# A minibinder at the strands and loops of ribosomal protein uS17

Target, bacterial small ribosomal subunit protein uS17: MAERGKRKFRTGIVVSDKSNKTRQVSVERTYRHSLYDRVLRSKSKFIVHDEKNISHVGDTVKIMESRPLSKMKRWVLVEVVNKTSEI

Starting minibinder, 68 residues: DDSEEIRDMLVDINREVNENAGKLSSKLVSKFRKRIKMIESFVPDVDADDIKRMIRRLKALLDRLVAQ

Folding the sequences together gives this model.
Amino acid sequence: MAERGKRKFRTGIVVSDKSNKTRQVSVERTYRHSLYDRVLRSKSKFIVHDEKNISHVGDTVKIMESRPLSKMKRWVLVEVVNKTSEI
Amino acid sequence: DDSEEIRDMLVDINREVNENAGKLSSKLVSKFRKRIKMIESFVPDVDADDIKRMIRRLKALLDRLVAQ
């Protein structure tokens, strides 16, 4: 049985939509700096499967961890949270 | 040069937001400024063509809202 463990979700911004059914999504992570009470941020890029090509650069999207679709593609698009065409 | 073009595009859209602040609500102005800042943060690491498309899409939205 190939059942999977817990699914991970991330929210990020589409930063490339040039490839068919494949997107790059930038996800920002927030860290608290205990000494200075300041918020630090870093970004990671994820390779995301978009079966229906519904997301485009600038869109905010929710992605979910899935079984490997290819060597580098382990995330799928769940929904477009905010389209660039809407504010 | 892509770097200069992107800089000019960001300056232009920022100016349009500021010039139309009276027509837009304070909430919309804040949302546009936040989105512009987000795009700026991608400039070092995202392909120039993708950055330009982000800016163009945001400007198209701004133009529509200003025209209402």

The site centred on a strand surface bearing target I13, V15 and S26, next to target V57 and G58. Around it lay the charged target residues D17, K18, K43, K45 and D59, and the target's tail, T84 to I87. The binder met this site with helix 2, helix 3 and the loop between them. Below, target residues are always labelled as such, and all others belong to the binder.

All structures and binding effects were computed, so experiments might show something different.

## Helix 3 and the target's tail

In round 1, M54->Y + R64->L was predicted to weaken binding greatly. On helix 3, M54 had rested against target V15, V57 and G58, while R64 had hydrogen-bonded to the backbone of target S85. The variant could not be placed reliably. A rigid ring may have fitted the central patch less well than flexible methionine, although the other substitution could also have contributed.

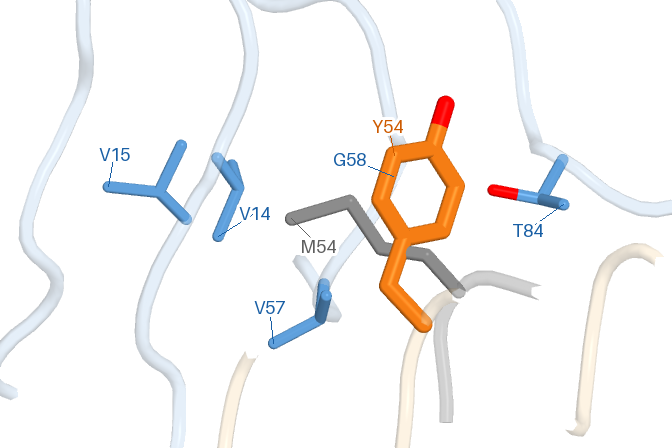
M54->Y is shown with the old side chain in gray, the new one in orange, and target V15, V57 and G58 in blue. In every panel, a dashed line is a polar contact in that particular model; the discussion ignores those that don't recur across predictions.

Round 2, S41->N + L61->F, left predicted binding about the same, and the starting design remained the running best. N41 on helix 2 still bonded to target K43, through a backbone hydrogen bond, and F61 covered target S85, E86 and I87 as leucine had. Elsewhere, R35 gained a bond to the backbone of target G58 and L58 reached target T84, but R64 lost its bond.

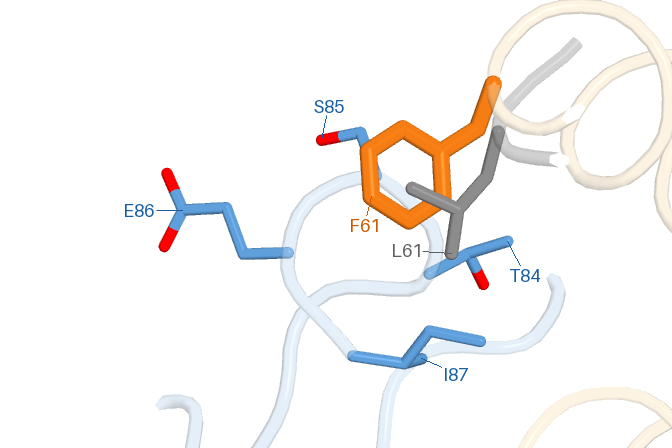
L61->F is shown beside target T84, S85, E86 and I87.

The round 3 pair, R35->K + R57->Y, was predicted to weaken binding. Position 35 on helix 2 only grazed the target with either residue. R57 on helix 3 had lain against target H56 and T84 and formed a salt bridge with target D59. Tyrosine kept only the contact with target T84, making the lost charge pairing a plausible cause.

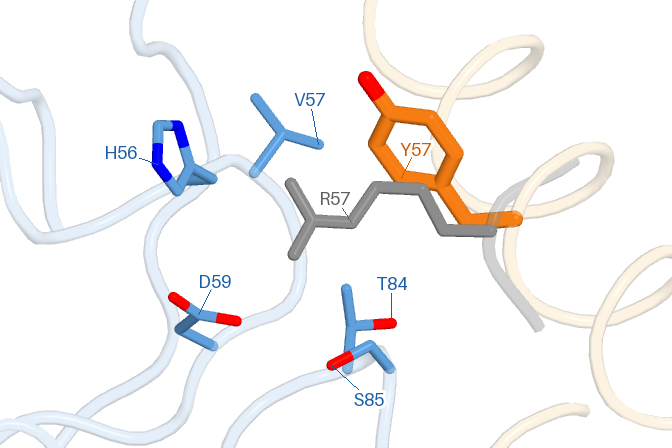
R57->Y is shown with target H56, D59 and T84.

## The connecting loop and its flanking helices

Modelled binding weakened sharply with F42->W + V46->I in round 4. F42 on helix 2 had sat against target I13, V15, S26 and K43, and V46 in the loop had also touched target V15. No dependable complex emerged. Both replacements were larger, which suggested limited room over the strands.

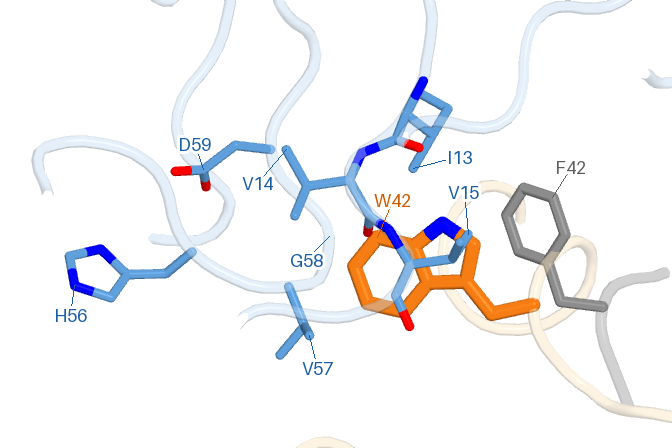
F42->W is laid onto the earlier design's pose, near target I13, V15 and V57.

In round 5, D45->N + L61->M was predicted to weaken binding. N45 retained the loop's backbone hydrogen bond with target K45, and M61 still lay along the target's tail. These contacts did not explain the decline, though removing a negative charge near a target lysine may have mattered.

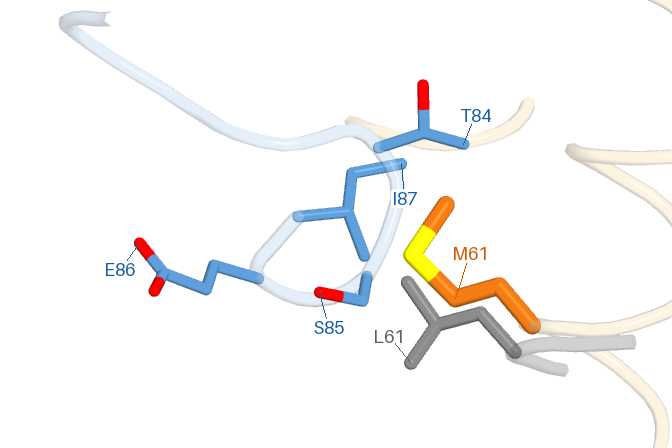
L61->M is shown with target T84, S85 and I87.

D47->E + R57->Q greatly weakened predicted binding in round 6. D47 in the loop had formed a salt bridge with target K18, and R57 another with target D59. The variant's placement was uncertain. Glutamate would carry its charge farther out and glutamine has none, so both pairings may have suffered.

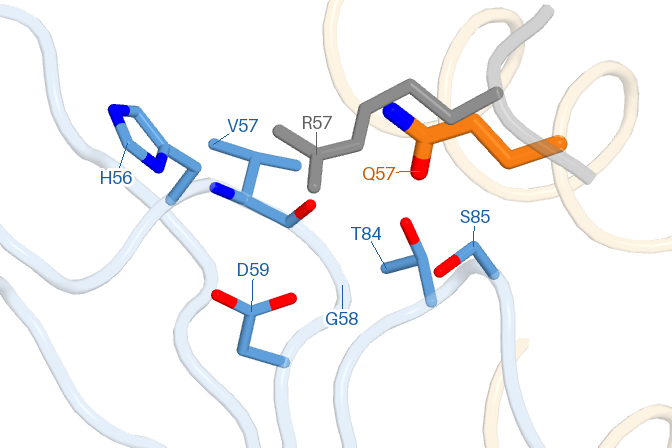
R57->Q is shown near target H56, V57, D59 and T84.

## Around target V15, D17 and K18

In round 7, R35->Y + D50->Q was predicted to strengthen binding, and the variant became the running best. Where arginine had scarcely engaged, Y35 lay against target G58 and I87 and hydrogen-bonded to the backbone of target G58. D50 on helix 3 had bonded to target S16 but sat close to the like charge of target D17. Neutral Q50 instead bonded to that aspartate's backbone and touched target S16 and K18. Better packing, reduced repulsion or both could have produced the gain.

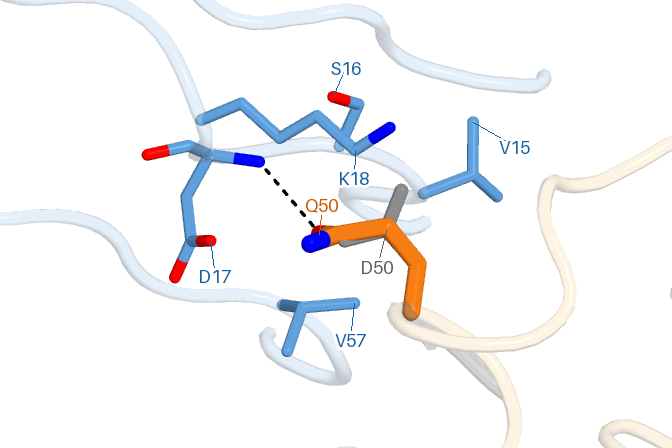
D50->Q is shown beside target S16, D17 and K18.

Round 8 introduced D47->W + M54->W, which was predicted to weaken binding severely. No reliable bound arrangement was found. Tryptophan could not replace the salt bridge from D47 to target K18, and at position 54 it may have crowded target V15 and V57.

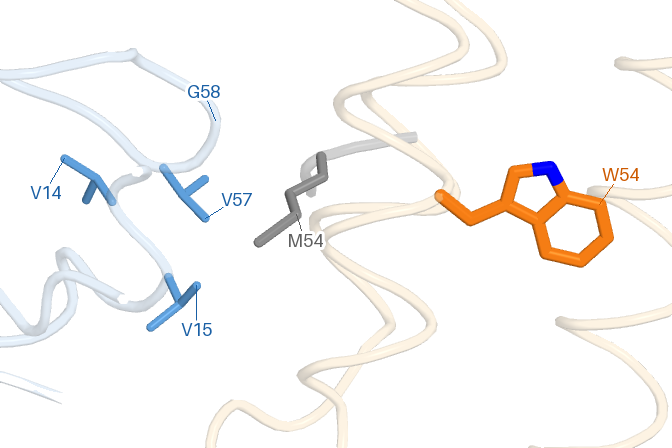
M54->W is overlaid on the earlier design's pose, with target V15, V57 and G58.

Computed binding also weakened greatly with Q50->S + R53->S in round 9. S50 only brushed the surface that glutamine had engaged. One helical turn away, S53 made no lasting contact, whereas arginine had paired with target D17 and touched target V57. The bond from S41 to target K43 and a salt bridge from D49 to target K18 disappeared too. The serines were probably too short to span the gap.

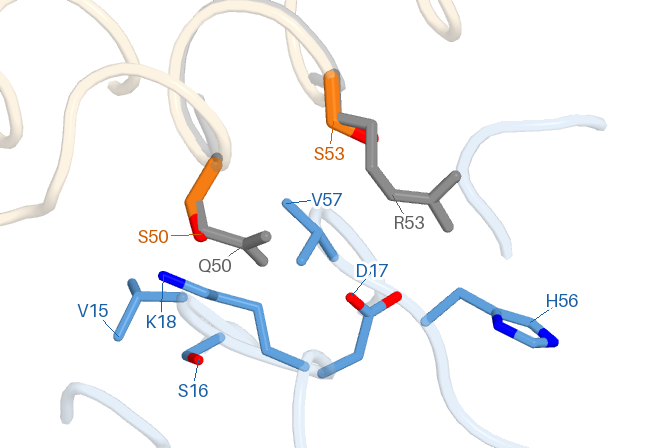
Q50->S + R53->S is shown with target S16, D17, K18 and V57.

F42->H + R53->K, in round 10, was predicted to strengthen binding and was carried forward. H42 gave up contact with target I13 but stayed against target V15, S26 and K43, adding a hydrogen bond to target S26. K53 preserved the contacts of arginine with target D17 and V57. A compact polar ring seemed to suit this partly polar patch, although its effect was not isolated.

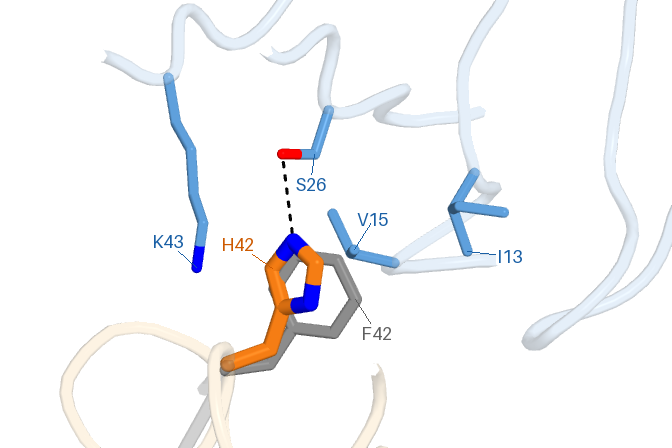
F42->H is shown among target I13, V15, S26 and K43.

In round 11, V46->L + L61->M was predicted to weaken binding substantially. V46 had touched target V15, and L61 target S85 and I87, but the variant had no trustworthy pose. Because M61 had still allowed a defined complex in round 5, the larger residue at position 46 was the likelier cause.

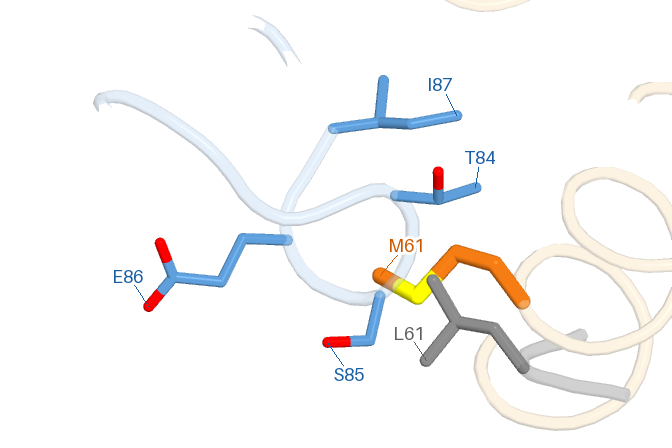
L61->M is shown alongside target S85, E86 and I87.

Round 12, H42->W + K53->R, produced a large predicted weakening. The binder could not be positioned with confidence. Arginine had paired with target D17 in earlier designs, so suspicion fell on tryptophan, which may have been too bulky for the space beside target V15, S26 and K43.

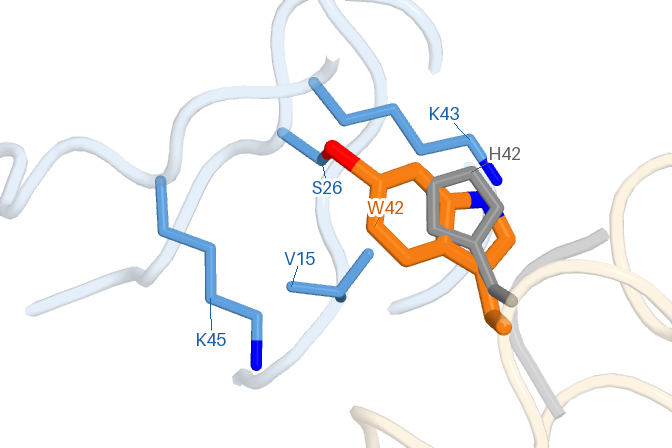
H42->W is shown with target V15, S26, K43 and K45.

With D49->Q + K53->W in round 13, binding was expected to weaken greatly. These helix 3 residues had formed salt bridges with target K18 and D17, respectively. The new contacts could not be established, but both charges were gone, which probably spoiled the match to this target loop.

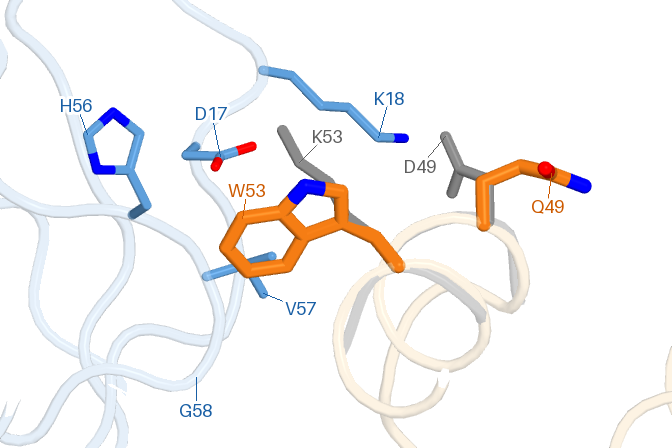
D49->Q + K53->W is laid onto the earlier design's pose, near target D17, K18 and V57.

In round 14, D47->Y + M54->W was likewise predicted to weaken binding severely. As in round 8, no credible complex formed. The same reading applied: a lost charge opposite target K18, too much bulk against target V15, V57 and G58, or both.

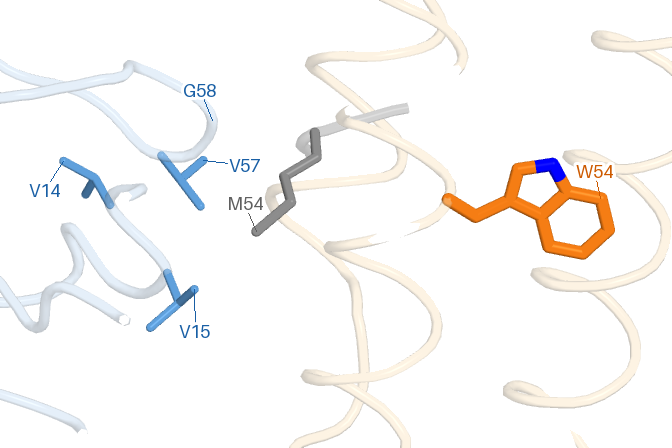
M54->W is superimposed on the earlier design's pose, beside target V14, V15, V57 and G58.

## The tail and the neighbouring strand surface

Round 15, F32->I + L61->A, was predicted to strengthen binding and gave a new running best. F32 on helix 2 and L61 on helix 3 had both leaned on target I87, whereas their smaller replacements only skimmed the tail. Reduced contact did not itself explain the gain. Less bulk may have let the tail or the helices settle more comfortably.

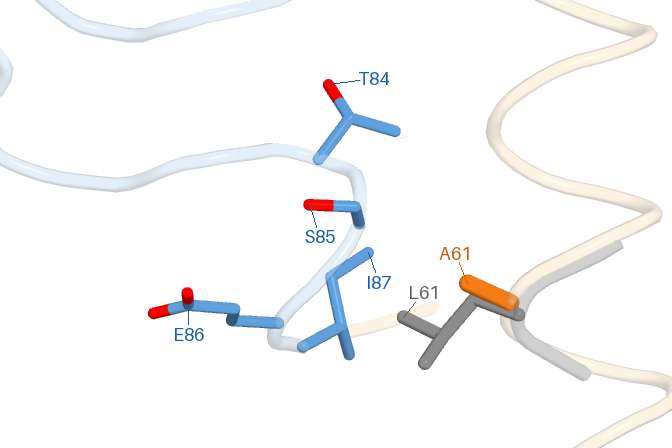
L61->A is shown with target T84, S85 and I87.

Y35->H + Q50->D made little difference to predicted binding in round 16 and was not kept. H35 still touched target G58 but lost tyrosine's hydrogen bonds to target G58 and T84. D50 again sat near the like charge of target D17, yet bonded to target S16 and formed a salt bridge with target K18. These changes may have cancelled out, which cautioned against crediting round 7 to charge removal alone.

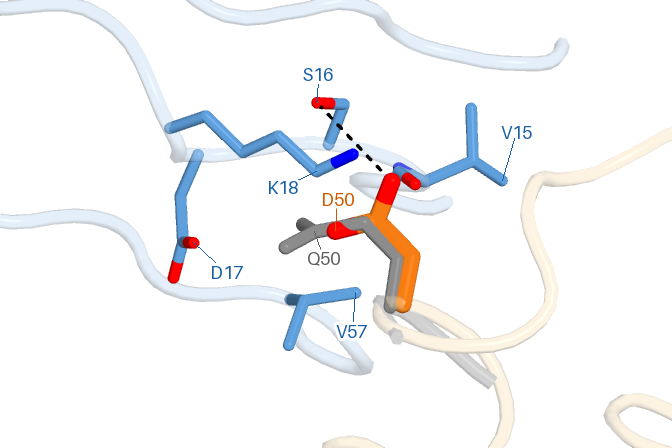
Q50->D is shown near target V15, S16, D17 and K18.

In round 17, K31->Y + R57->N was predicted to weaken binding greatly. K31 on helix 2 had hardly reached target I87. R57, by contrast, had touched target H56 and T84, bonded to the backbone of target V57 and paired with target D59. The variant's pose was unresolved, but a short, neutral residue at position 57 seemed the more likely problem.

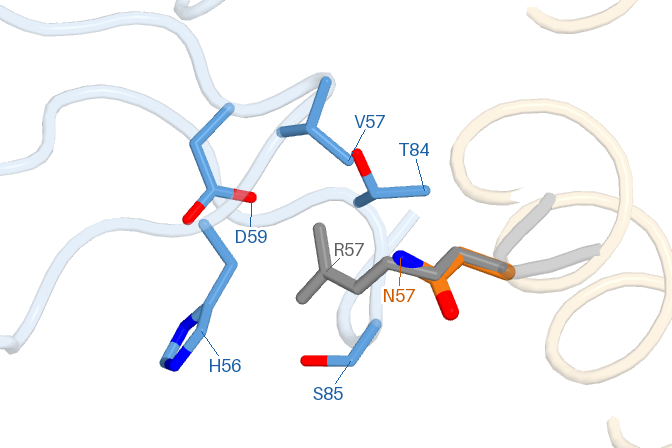
R57->N is overlaid on the earlier design's pose, with target H56, V57, D59 and T84.

Modelled binding was essentially unchanged by R64->F + L65->K in round 18, so the running best stood. F64 lost arginine's bond to the backbone of target S85, and position 65 remained marginal. Meanwhile I32 and A61 came to rest against target I87, perhaps offsetting the loss.

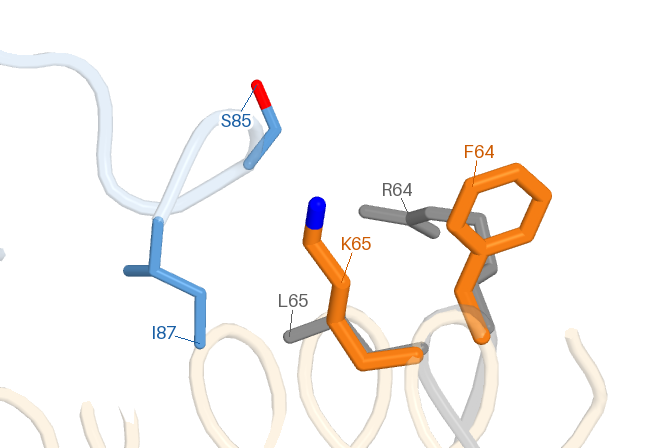
R64->F + L65->K is shown with target S85 and I87.

In round 19, H42->E + V46->D was predicted to weaken binding sharply. Both original residues had covered target V15, and H42 had bonded to target S26. The variant found no convincing placement. Burying carboxylates against a nonpolar valine was probably costly, despite the target lysines nearby.

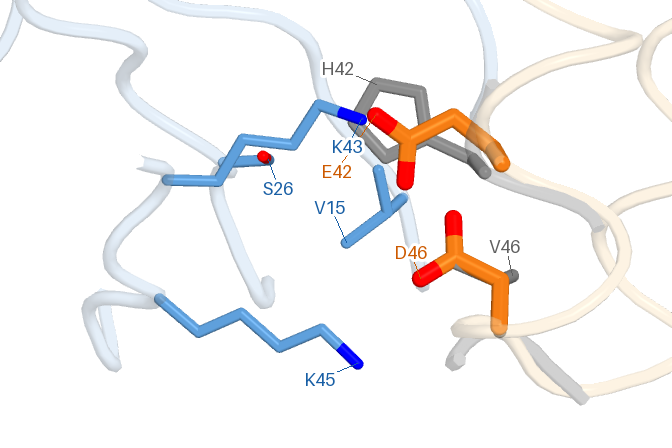
H42->E + V46->D is laid onto the earlier design's pose, near target V15, S26, K43 and K45.

## The whole interface

The best design overall came from round 15: DDSEEIRDMLVDINREVNENAGKLSSKLVSKIRKYIKMIESHVPDVDADQIKKMIRRLKAALDRLVAQ

It carried F32->I + R35->Y + F42->H + D50->Q + R53->K + L61->A. It was predicted to bind far more strongly than the starting design, and its interface was modelled with confidence.

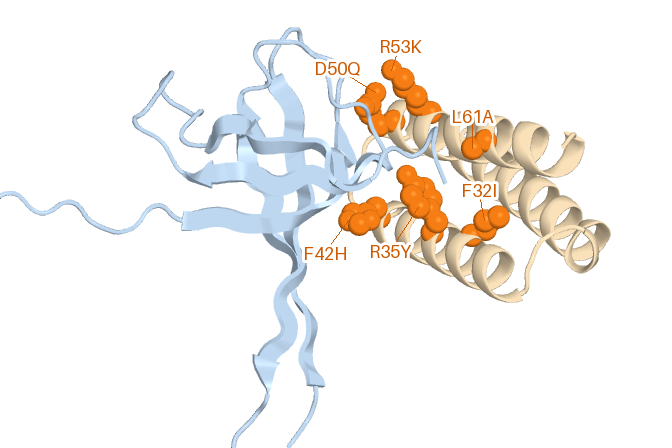
The whole final complex is shown with the target in pale blue, the binder in pale orange and the side chains that differ from the start as orange spheres.

The predictions favored a nonpolar centre of modest size, with M38 on target I13 and with V46 and M54 on target V15. Beside it, they favored side chains that both pack and hydrogen-bond: Y35 at target G58 and T84, H42 at target S26, and Q50 at the backbone of target D17, although H35 with D50 did about as well. Around the edge, they favored complementary charges, with D47 and D49 facing target K18, lysine or arginine at position 53 facing target D17, and R57 facing target D59. Near the target's tail, the smaller pair I32 and A61 was preferred, and the bond from R64 appeared dispensable.

Because substitutions came in pairs, these preferences remain inferences for any single position. The predictions argued against tryptophan at position 42, aromatic rings at 54, larger or charged residues at 46, and giving up the salt bridges around the edge.